# Antibody variants against pyridoxamine 5'-phosphate oxidase

The target is pyridoxamine 5'-phosphate oxidase from Nitrososphaerota: MHKVRFLKKQKILHLATIDSKGMPHLVPVWYKYIGKKFYIGTNTKTSKAKNIAKNNKICFCVDAGVWSPIDGMMGTGRAKLIRDNYKVKKIAGQILLRYFKTLKGKSAKQLLDQTNCVIEITPLKVTSWHY

The starting Fv, with heavy (HC) and light (LC) chains each numbered sequentially: VH: EVQLVQSGAEVKKPGSSVKVSCKASGYTFRIFYISWVRQAPGQGLEWMGVISLLADSTNYAQKFQGRVTITADESTSTAYMELSSLRSEDTAVYYCARKLIGFDFNQTYWGQGTLVTVSS VL: NFMLTQPHSVSESPGKTVTISCTRSSGSISIYYLQWYQQRPGSAPTTVIYENNKRASGVPDRFSGSIDSSSNSASLTISGLKTEDEADYYCQSTDGGVTGWVFGGGTKLTVL

Computed backbone of the complex, before any changes:
Amino acid sequence: MHKVRFLKKQKILHLATIDSKGMPHLVPVWYKYIGKKFYIGTNTKTSKAKNIAKNNKICFCVDAGVWSPIDGMMGTGRAKLIRDNYKVKKIAGQILLRYFKTLKGKSAKQLLDQTNCVIEITPLKVTSWHY
Amino acid sequence: EVQLVQSGAEVKKPGSSVKVSCKASGYTFRIFYISWVRQAPGQGLEWMGVISLLADSTNYAQKFQGRVTITADESTSTAYMELSSLRSEDTAVYYCARKLIGFDFNQTYWGQGTLVTVSS
Amino acid sequence: NFMLTQPHSVSESPGKTVTISCTRSSGSISIYYLQWYQQRPGSAPTTVIYENNKRASGVPDRFSGSIDSSSNSASLTISGLKTEDEADYYCQSTDGGVTGWVFGGGTKLTVL
């Protein structure tokens, strides 16, 4: 309950992926938490998408920044790429509505148009903190 | 087109404060991070802090903590940077810059700069 | 807490190729995205390279960026140098993703 409320409130997830040389790559991403999974709209040309295509092991962190209380969650998981265009546009639209009031504006349409895959993250081990 | 238009040059006395504005065009103001960066004459770029309406957050460089306040007004699409207790070494061009963070293919856009001169 | 180190100046003749380095003092340069900015005299900075190696809108393809994990450095390469490329160039990265920008000291490019 508290976990789900926190994940629905926060706006940025930090996603770590593993490149072909075994080095971490870390990016902040927009996300939506649904059905105990994280969903991230992206493009197949990005480093994170290319990394996941070769190695589906990921770490994530969601935190409330530096203000008290200092809340956060982190974990490991497995990533899956969804590339079906209909599913991608539908899921990406749901994600973008966390950040835009409507998808009818020029900026929202532009971001939706450049989205051609979705990362689905199944969390495996999750740790939370509250300071 | 993305445009950031800053307020005009200011001349200030030591010990006073300055408040620089940065007006962004467009409907999407709330999704961007607005950073403030300064450049003293003949010097490099120095990051001062950032605001995000989306994340409801501000963060300041430690050097400016306690002297800088960054605010924003979504209804006017305007960010503000206020620097207090001005010293002569605060003479610089002050820039705002915006970046979308959390989505791909986002470059930084810069305002034209605001010269603040602190002289006795 | 880290620094980005650039050469103070570089120069080269029109038509030639120049490379400007940016070395990160601690933490891996490959973890967080690195940007390059161009600043002509009297003007605001503009983005040349973002996300390590992507050219900003309107930037010619003679500009390129790269990352080298083994030397913990980034490079801005400008081929076919033109006099209009004469400017200061800054690299920029973070150690927290969404906060805490760090700039290199800047490199003055002179085209002779």

Every structure and binding outcome here comes from computation rather than experiment.

1. The short version for HC Arg30 to Lys: much worse predicted binding than the starting design. This CDR-H1 arginine has no stable contact with the target, and lysine keeps the charge, yet the variant cannot be placed reliably. The contacts don't explain the loss, and the start remains the running best.

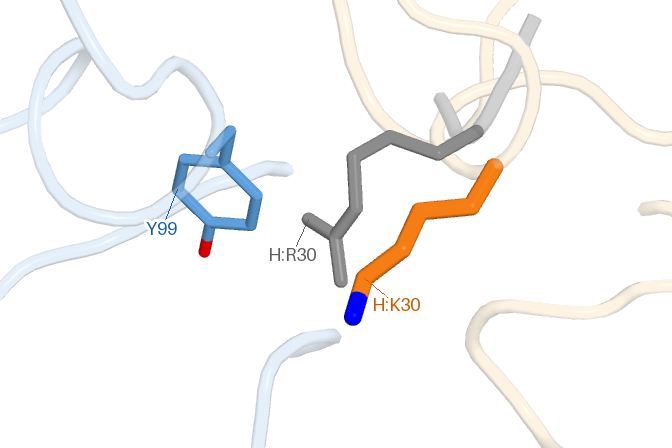
HC Arg30 to Lys beside target Tyr99, with the old side chain gray, the new one orange and the target blue. Each close-up shows one of several predicted models, with close polar atoms joined by dashes; the text goes by what most predictions agree on, which may be fewer bonds.

2. In silico, the affinity of the HC Thr58 to Glu variant declines relative to the running best. Neither side chain engages the target consistently from this CDR-H2 position, but nearby HC Leu54 loses its packing against target Trp30. The effect may therefore be indirect, through a shift in the loop. Threonine stays.

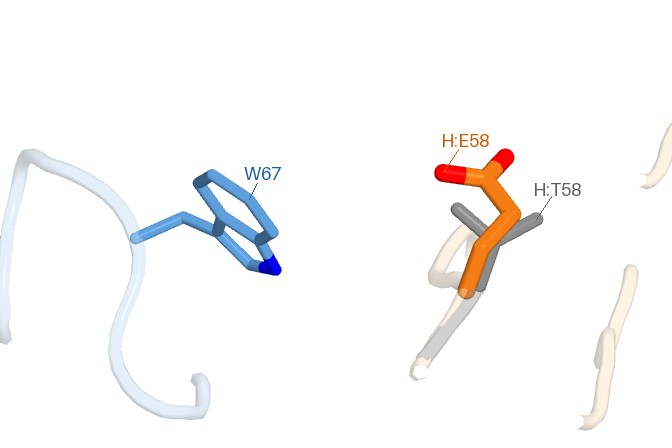
HC Thr58 to Glu, shown with target Trp67.

3. With HC Ser57 to Trp, predicted affinity sinks far below the running best. The serine, also in CDR-H2, makes no lasting contact, and the tryptophan variant has no dependable binding mode. There may be too little room for an indole, though no contacts confirm that.

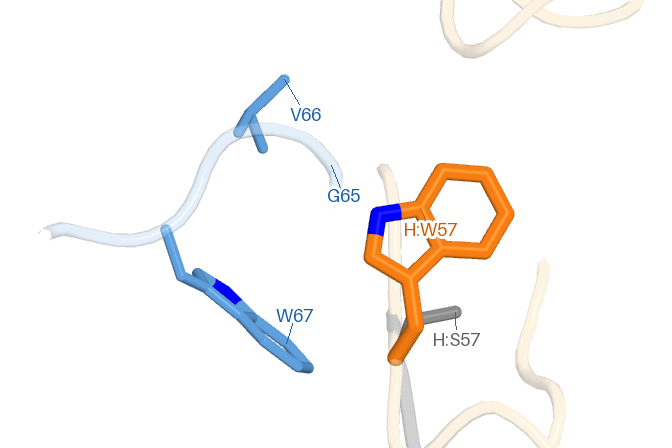
HC Ser57 to Trp, superimposed on the earlier design's pose, with target Gly65, Val66 and Trp67.

4. Here's the takeaway for HC Gly102 to Leu: modelled binding deteriorates sharply. This CDR-H3 glycine forms a main-chain hydrogen bond with the backbone of target Trp30. With leucine, the placement of the antibody becomes uncertain. Backbone pairing draws two chains close together, so a side chain here plausibly gets in the way.

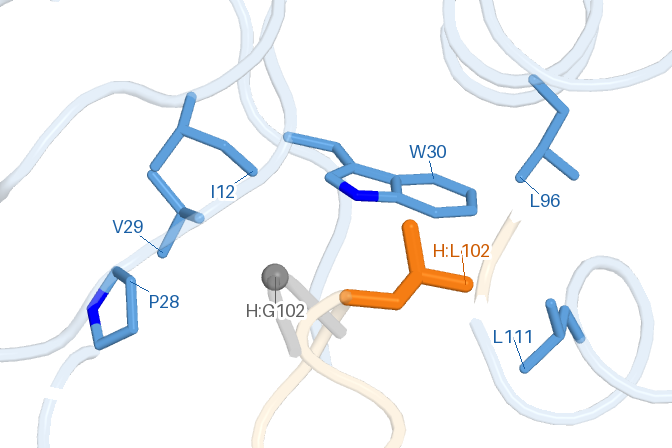
HC Gly102 to Leu among target Ile12, Pro28, Val29, Trp30, Leu96 and Leu111.

5. The binder bearing LC Val98 to Phe is predicted to outperform the running best. From CDR-L3, valine reaches only target Pro28, whereas phenylalanine also lies against target His14, Leu26 and Val27. The ring covers more of this largely nonpolar strand surface, which seems to outweigh the lost contact between LC Tyr32 and target Leu26. The change is carried forward.

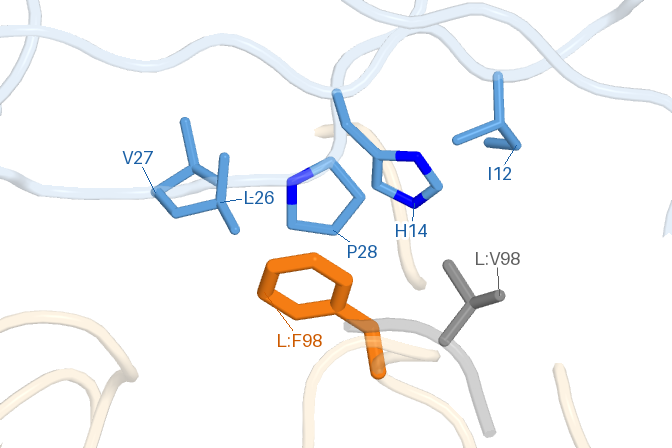
LC Val98 to Phe with target Ile12, His14, Leu26, Val27 and Pro28.

6. The short version for HC Asp104 to Asn: binding is predicted to be much weaker. The CDR-H3 aspartate forms a salt bridge with target Lys48, hydrogen bonds to target Thr42 and rests on target Thr46, while its backbone bonds to target Gln114. Asparagine holds both threonines but offers the lysine only a neutral hydrogen bond. Target Gln114 loses the backbone bond and its contact with HC Phe103, and LC Phe98 leaves target Val27. Since aspartate and asparagine are so alike in shape, the missing charge is the likeliest cause.

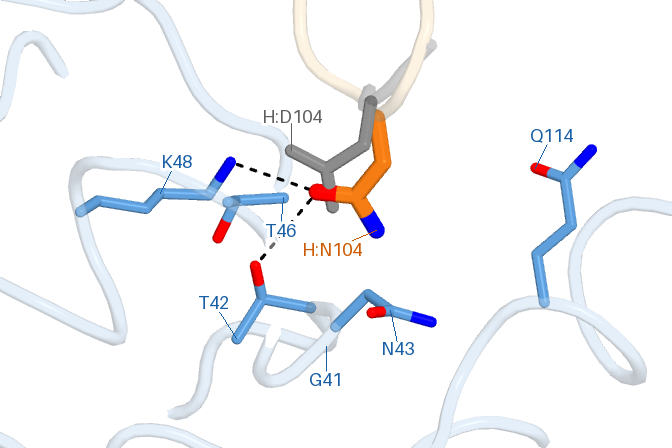
HC Asp104 to Asn with target Thr42, Asn43, Thr46, Lys48 and Gln114.

7. In silico, HC Gly102 to Ala lowers affinity steeply relative to the running best. Where glycine pairs with the backbone of target Trp30, a single added methyl leaves no convincing complex. Probably the space is very tight, or the loop needs a backbone conformation that favors glycine.

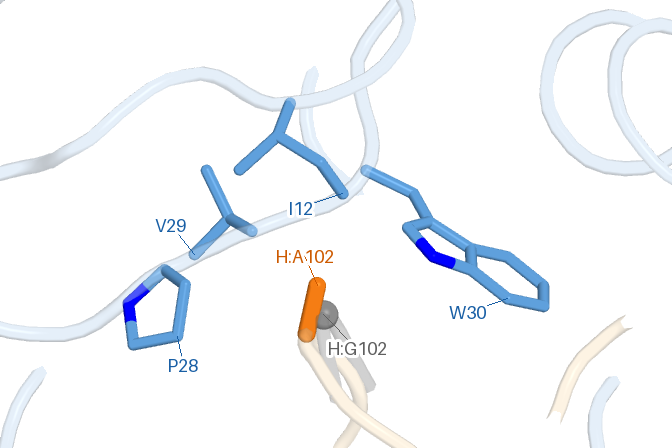
HC Gly102 to Ala with target Ile12, Pro28, Val29 and Trp30.

8. For HC Phe103 to Val, predicted affinity stays about level with the running best. The CDR-H3 phenylalanine sits against target Trp30, Leu96, Leu111 and Gln114, of which valine keeps Trp30 and Leu111. HC Leu100 loses its own contacts with those two, while LC Tyr32 regains target Leu26. So much lost packing costs surprisingly little, perhaps because phenylalanine is itself an imperfect fit. The running best keeps HC Phe103.

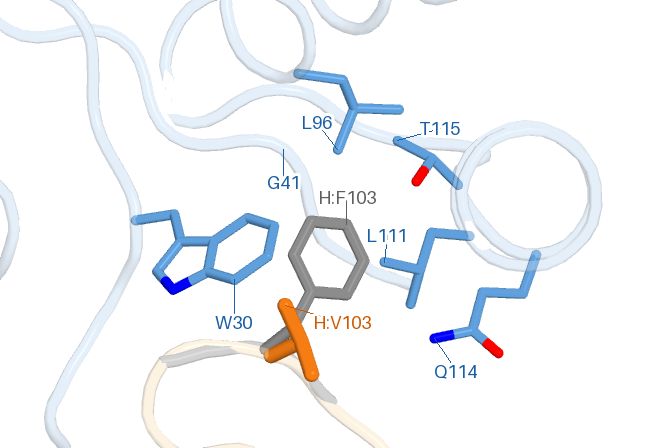
HC Phe103 to Val with target Trp30, Gly41, Leu96, Leu111, Gln114 and Thr115.

9. The takeaway for HC Gly102 to Asp: binding is expected to deteriorate severely. Once again, replacing the glycine that bonds to target Trp30 leaves no trustworthy arrangement of the partners. Small, bulky and charged replacements fare alike, suggesting that the trouble lies in having a side chain at all.

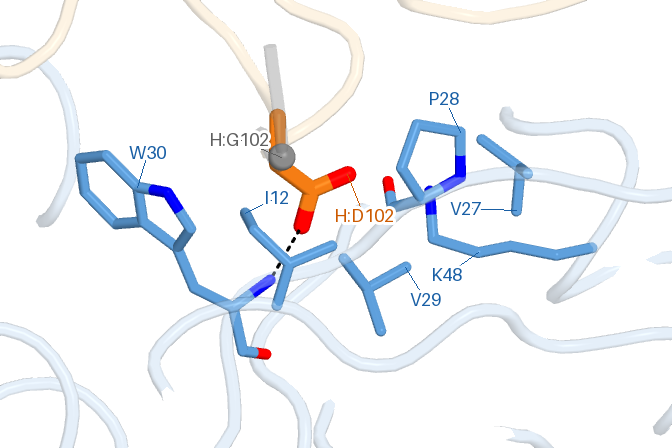
HC Gly102 to Asp with target Ile12, Val27, Pro28, Val29, Trp30 and Lys48.

10. The binder bearing LC Ile31 to Asn is predicted to underperform the running best by a wide margin. This CDR-L1 isoleucine presses against target Pro24 and Leu26 and pairs its backbone with that of the leucine. The asparagine variant cannot be positioned with confidence. A polar amide is probably a poor partner for that greasy patch, and losing the packing may loosen the backbone bond too.

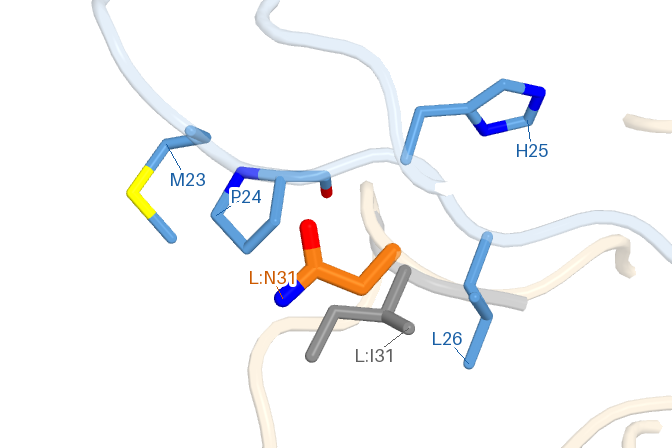
LC Ile31 to Asn, superimposed on the earlier design's pose, with target Met23, Pro24, His25 and Leu26.

11. The short version for HC Phe103 to Trp: better predicted binding. Tryptophan keeps target Trp30, Leu96 and Leu111, gives up target Gln114, and adds target Gly41, Ile95 and Thr115. It also hydrogen bonds to target Thr115 and the backbone of target Leu111, while HC Asp104 gains a bond to the backbone of target Asn43. The indole appears to fill this hydrophobic pocket more completely, and it brings an NH donor that phenylalanine and valine both lack. HC Trp103 joins LC Phe98 in the running best.

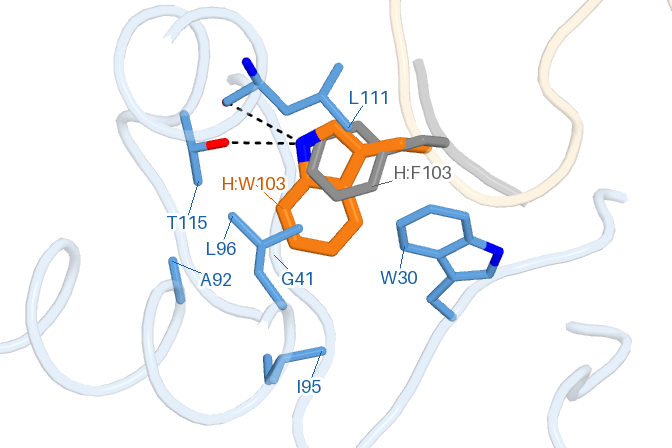
HC Phe103 to Trp with target Trp30, Gly41, Ala92, Ile95, Leu96, Leu111 and Thr115.

12. In silico, the HC Asp104 to Glu variant loses affinity relative to the running best. Glutamate preserves the salt bridge to target Lys48 and the contacts with target Thr42 and Thr46, but drops the bond to the target Asn43 backbone. The penalty is milder than with asparagine, consistent with charge mattering most and the extra methylene disturbing the fit.

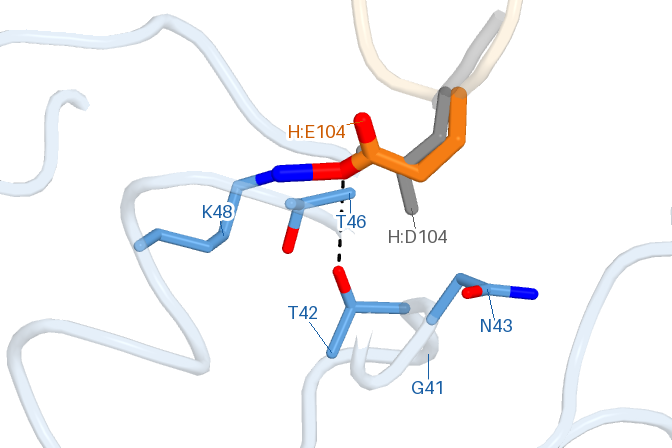
HC Asp104 to Glu with target Gly41, Thr42, Asn43, Thr46 and Lys48.

13. With HC Asp104 to Gly, computed affinity falls far below the running best. The interactions with target Thr42, Asn43, Thr46 and Lys48 all disappear, and glycine only grazes target Gln114, which HC Phe105 no longer contacts. HC Trp103 picks up target Ala92, apparently little compensation for the whole polar network. Aspartate stays.

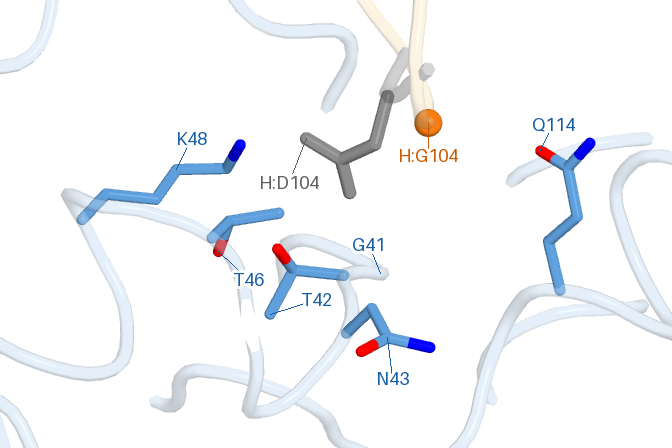
HC Asp104 to Gly with target Thr42, Asn43, Thr46, Lys48 and Gln114.

14. Here's the takeaway for HC Ala55 to Val: predicted binding improves. The CDR-H2 alanine has no persistent contact, and valine just brushes target Lys11 and Ile12. It may bury a little more surface or steady the loop, but such light contact doesn't fully explain the gain. This variant becomes the running best.

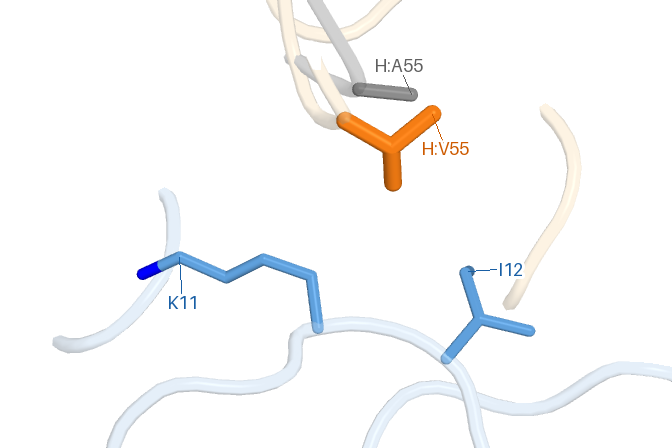
HC Ala55 to Val with target Lys11 and Ile12.

15. The binder bearing LC Phe98 to Val is predicted to perform like the running best. Restoring valine gives up the ring's contacts with target His14, Leu26, Val27 and Pro28. However, LC Tyr32 returns to target Leu26 and the backbone of LC Ile31 bonds to target His25, which may compensate. Set beside trial 5, this suggests that the ring's advantage depends on the rest of the design. LC Phe98 is retained.

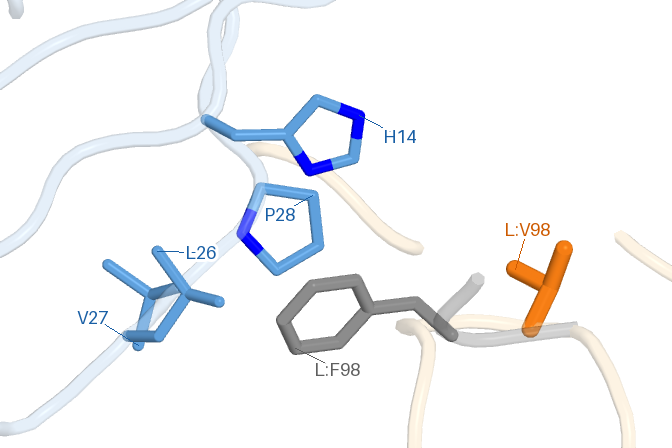
LC Phe98 to Val with target His14, Leu26, Val27 and Pro28.

The best design overall combines HC Ala55 to Val, HC Phe103 to Trp and LC Val98 to Phe. Its interface is modelled with confidence, and its predicted binding is far better than that of the start.

Its sequence is: VH: EVQLVQSGAEVKKPGSSVKVSCKASGYTFRIFYISWVRQAPGQGLEWMGVISLLVDSTNYAQKFQGRVTITADESTSTAYMELSSLRSEDTAVYYCARKLIGWDFNQTYWGQGTLVTVSS VL: NFMLTQPHSVSESPGKTVTISCTRSSGSISIYYLQWYQQRPGSAPTTVIYENNKRASGVPDRFSGSIDSSSNSASLTISGLKTEDEADYYCQSTDGGFTGWVFGGGTKLTVL

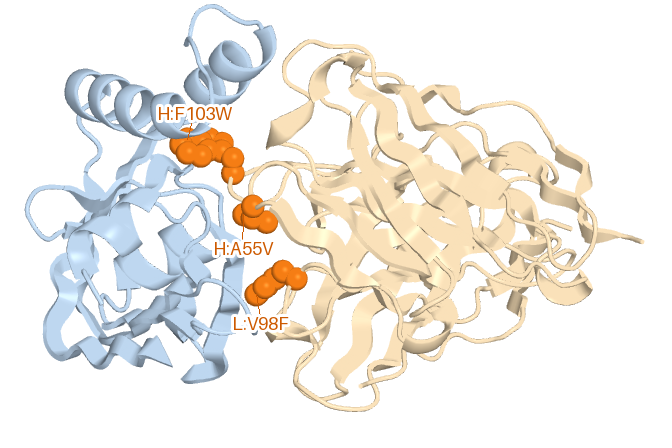
The whole final complex, with the target pale blue, the binder pale orange and the side chains that differ from the start as orange spheres.

The predictions favor a binder anchored through CDR-H3. Glycine at HC 102 pairs with the backbone of target Trp30. Tryptophan at HC 103 supplies bulk and a hydrogen-bond donor to the pocket lined by target Trp30, Ile95, Leu96, Leu111 and Thr115. Aspartate at HC 104 presents a short, negatively charged side chain to target Lys48 and Thr42.

Around that core, the predictions favor nonpolar side chains: isoleucine at LC 31 against target Pro24 and Leu26, and valine at HC 55 on the rim. Phenylalanine suits LC 98, although valine does about as well once the HC changes are present. HC Thr28, Ile31, Leu54, Leu100, Ile101 and Phe105 and LC Tyr33 also contact the target, but their alternatives are untested.

The predictions argue against adding a side chain at HC 102, neutralizing or lengthening HC Asp104, and placing a polar amide at LC 31. They also disfavor lysine at HC 30, tryptophan at HC 57 and glutamate at HC 58, so a position without stable target contacts is not necessarily free to vary.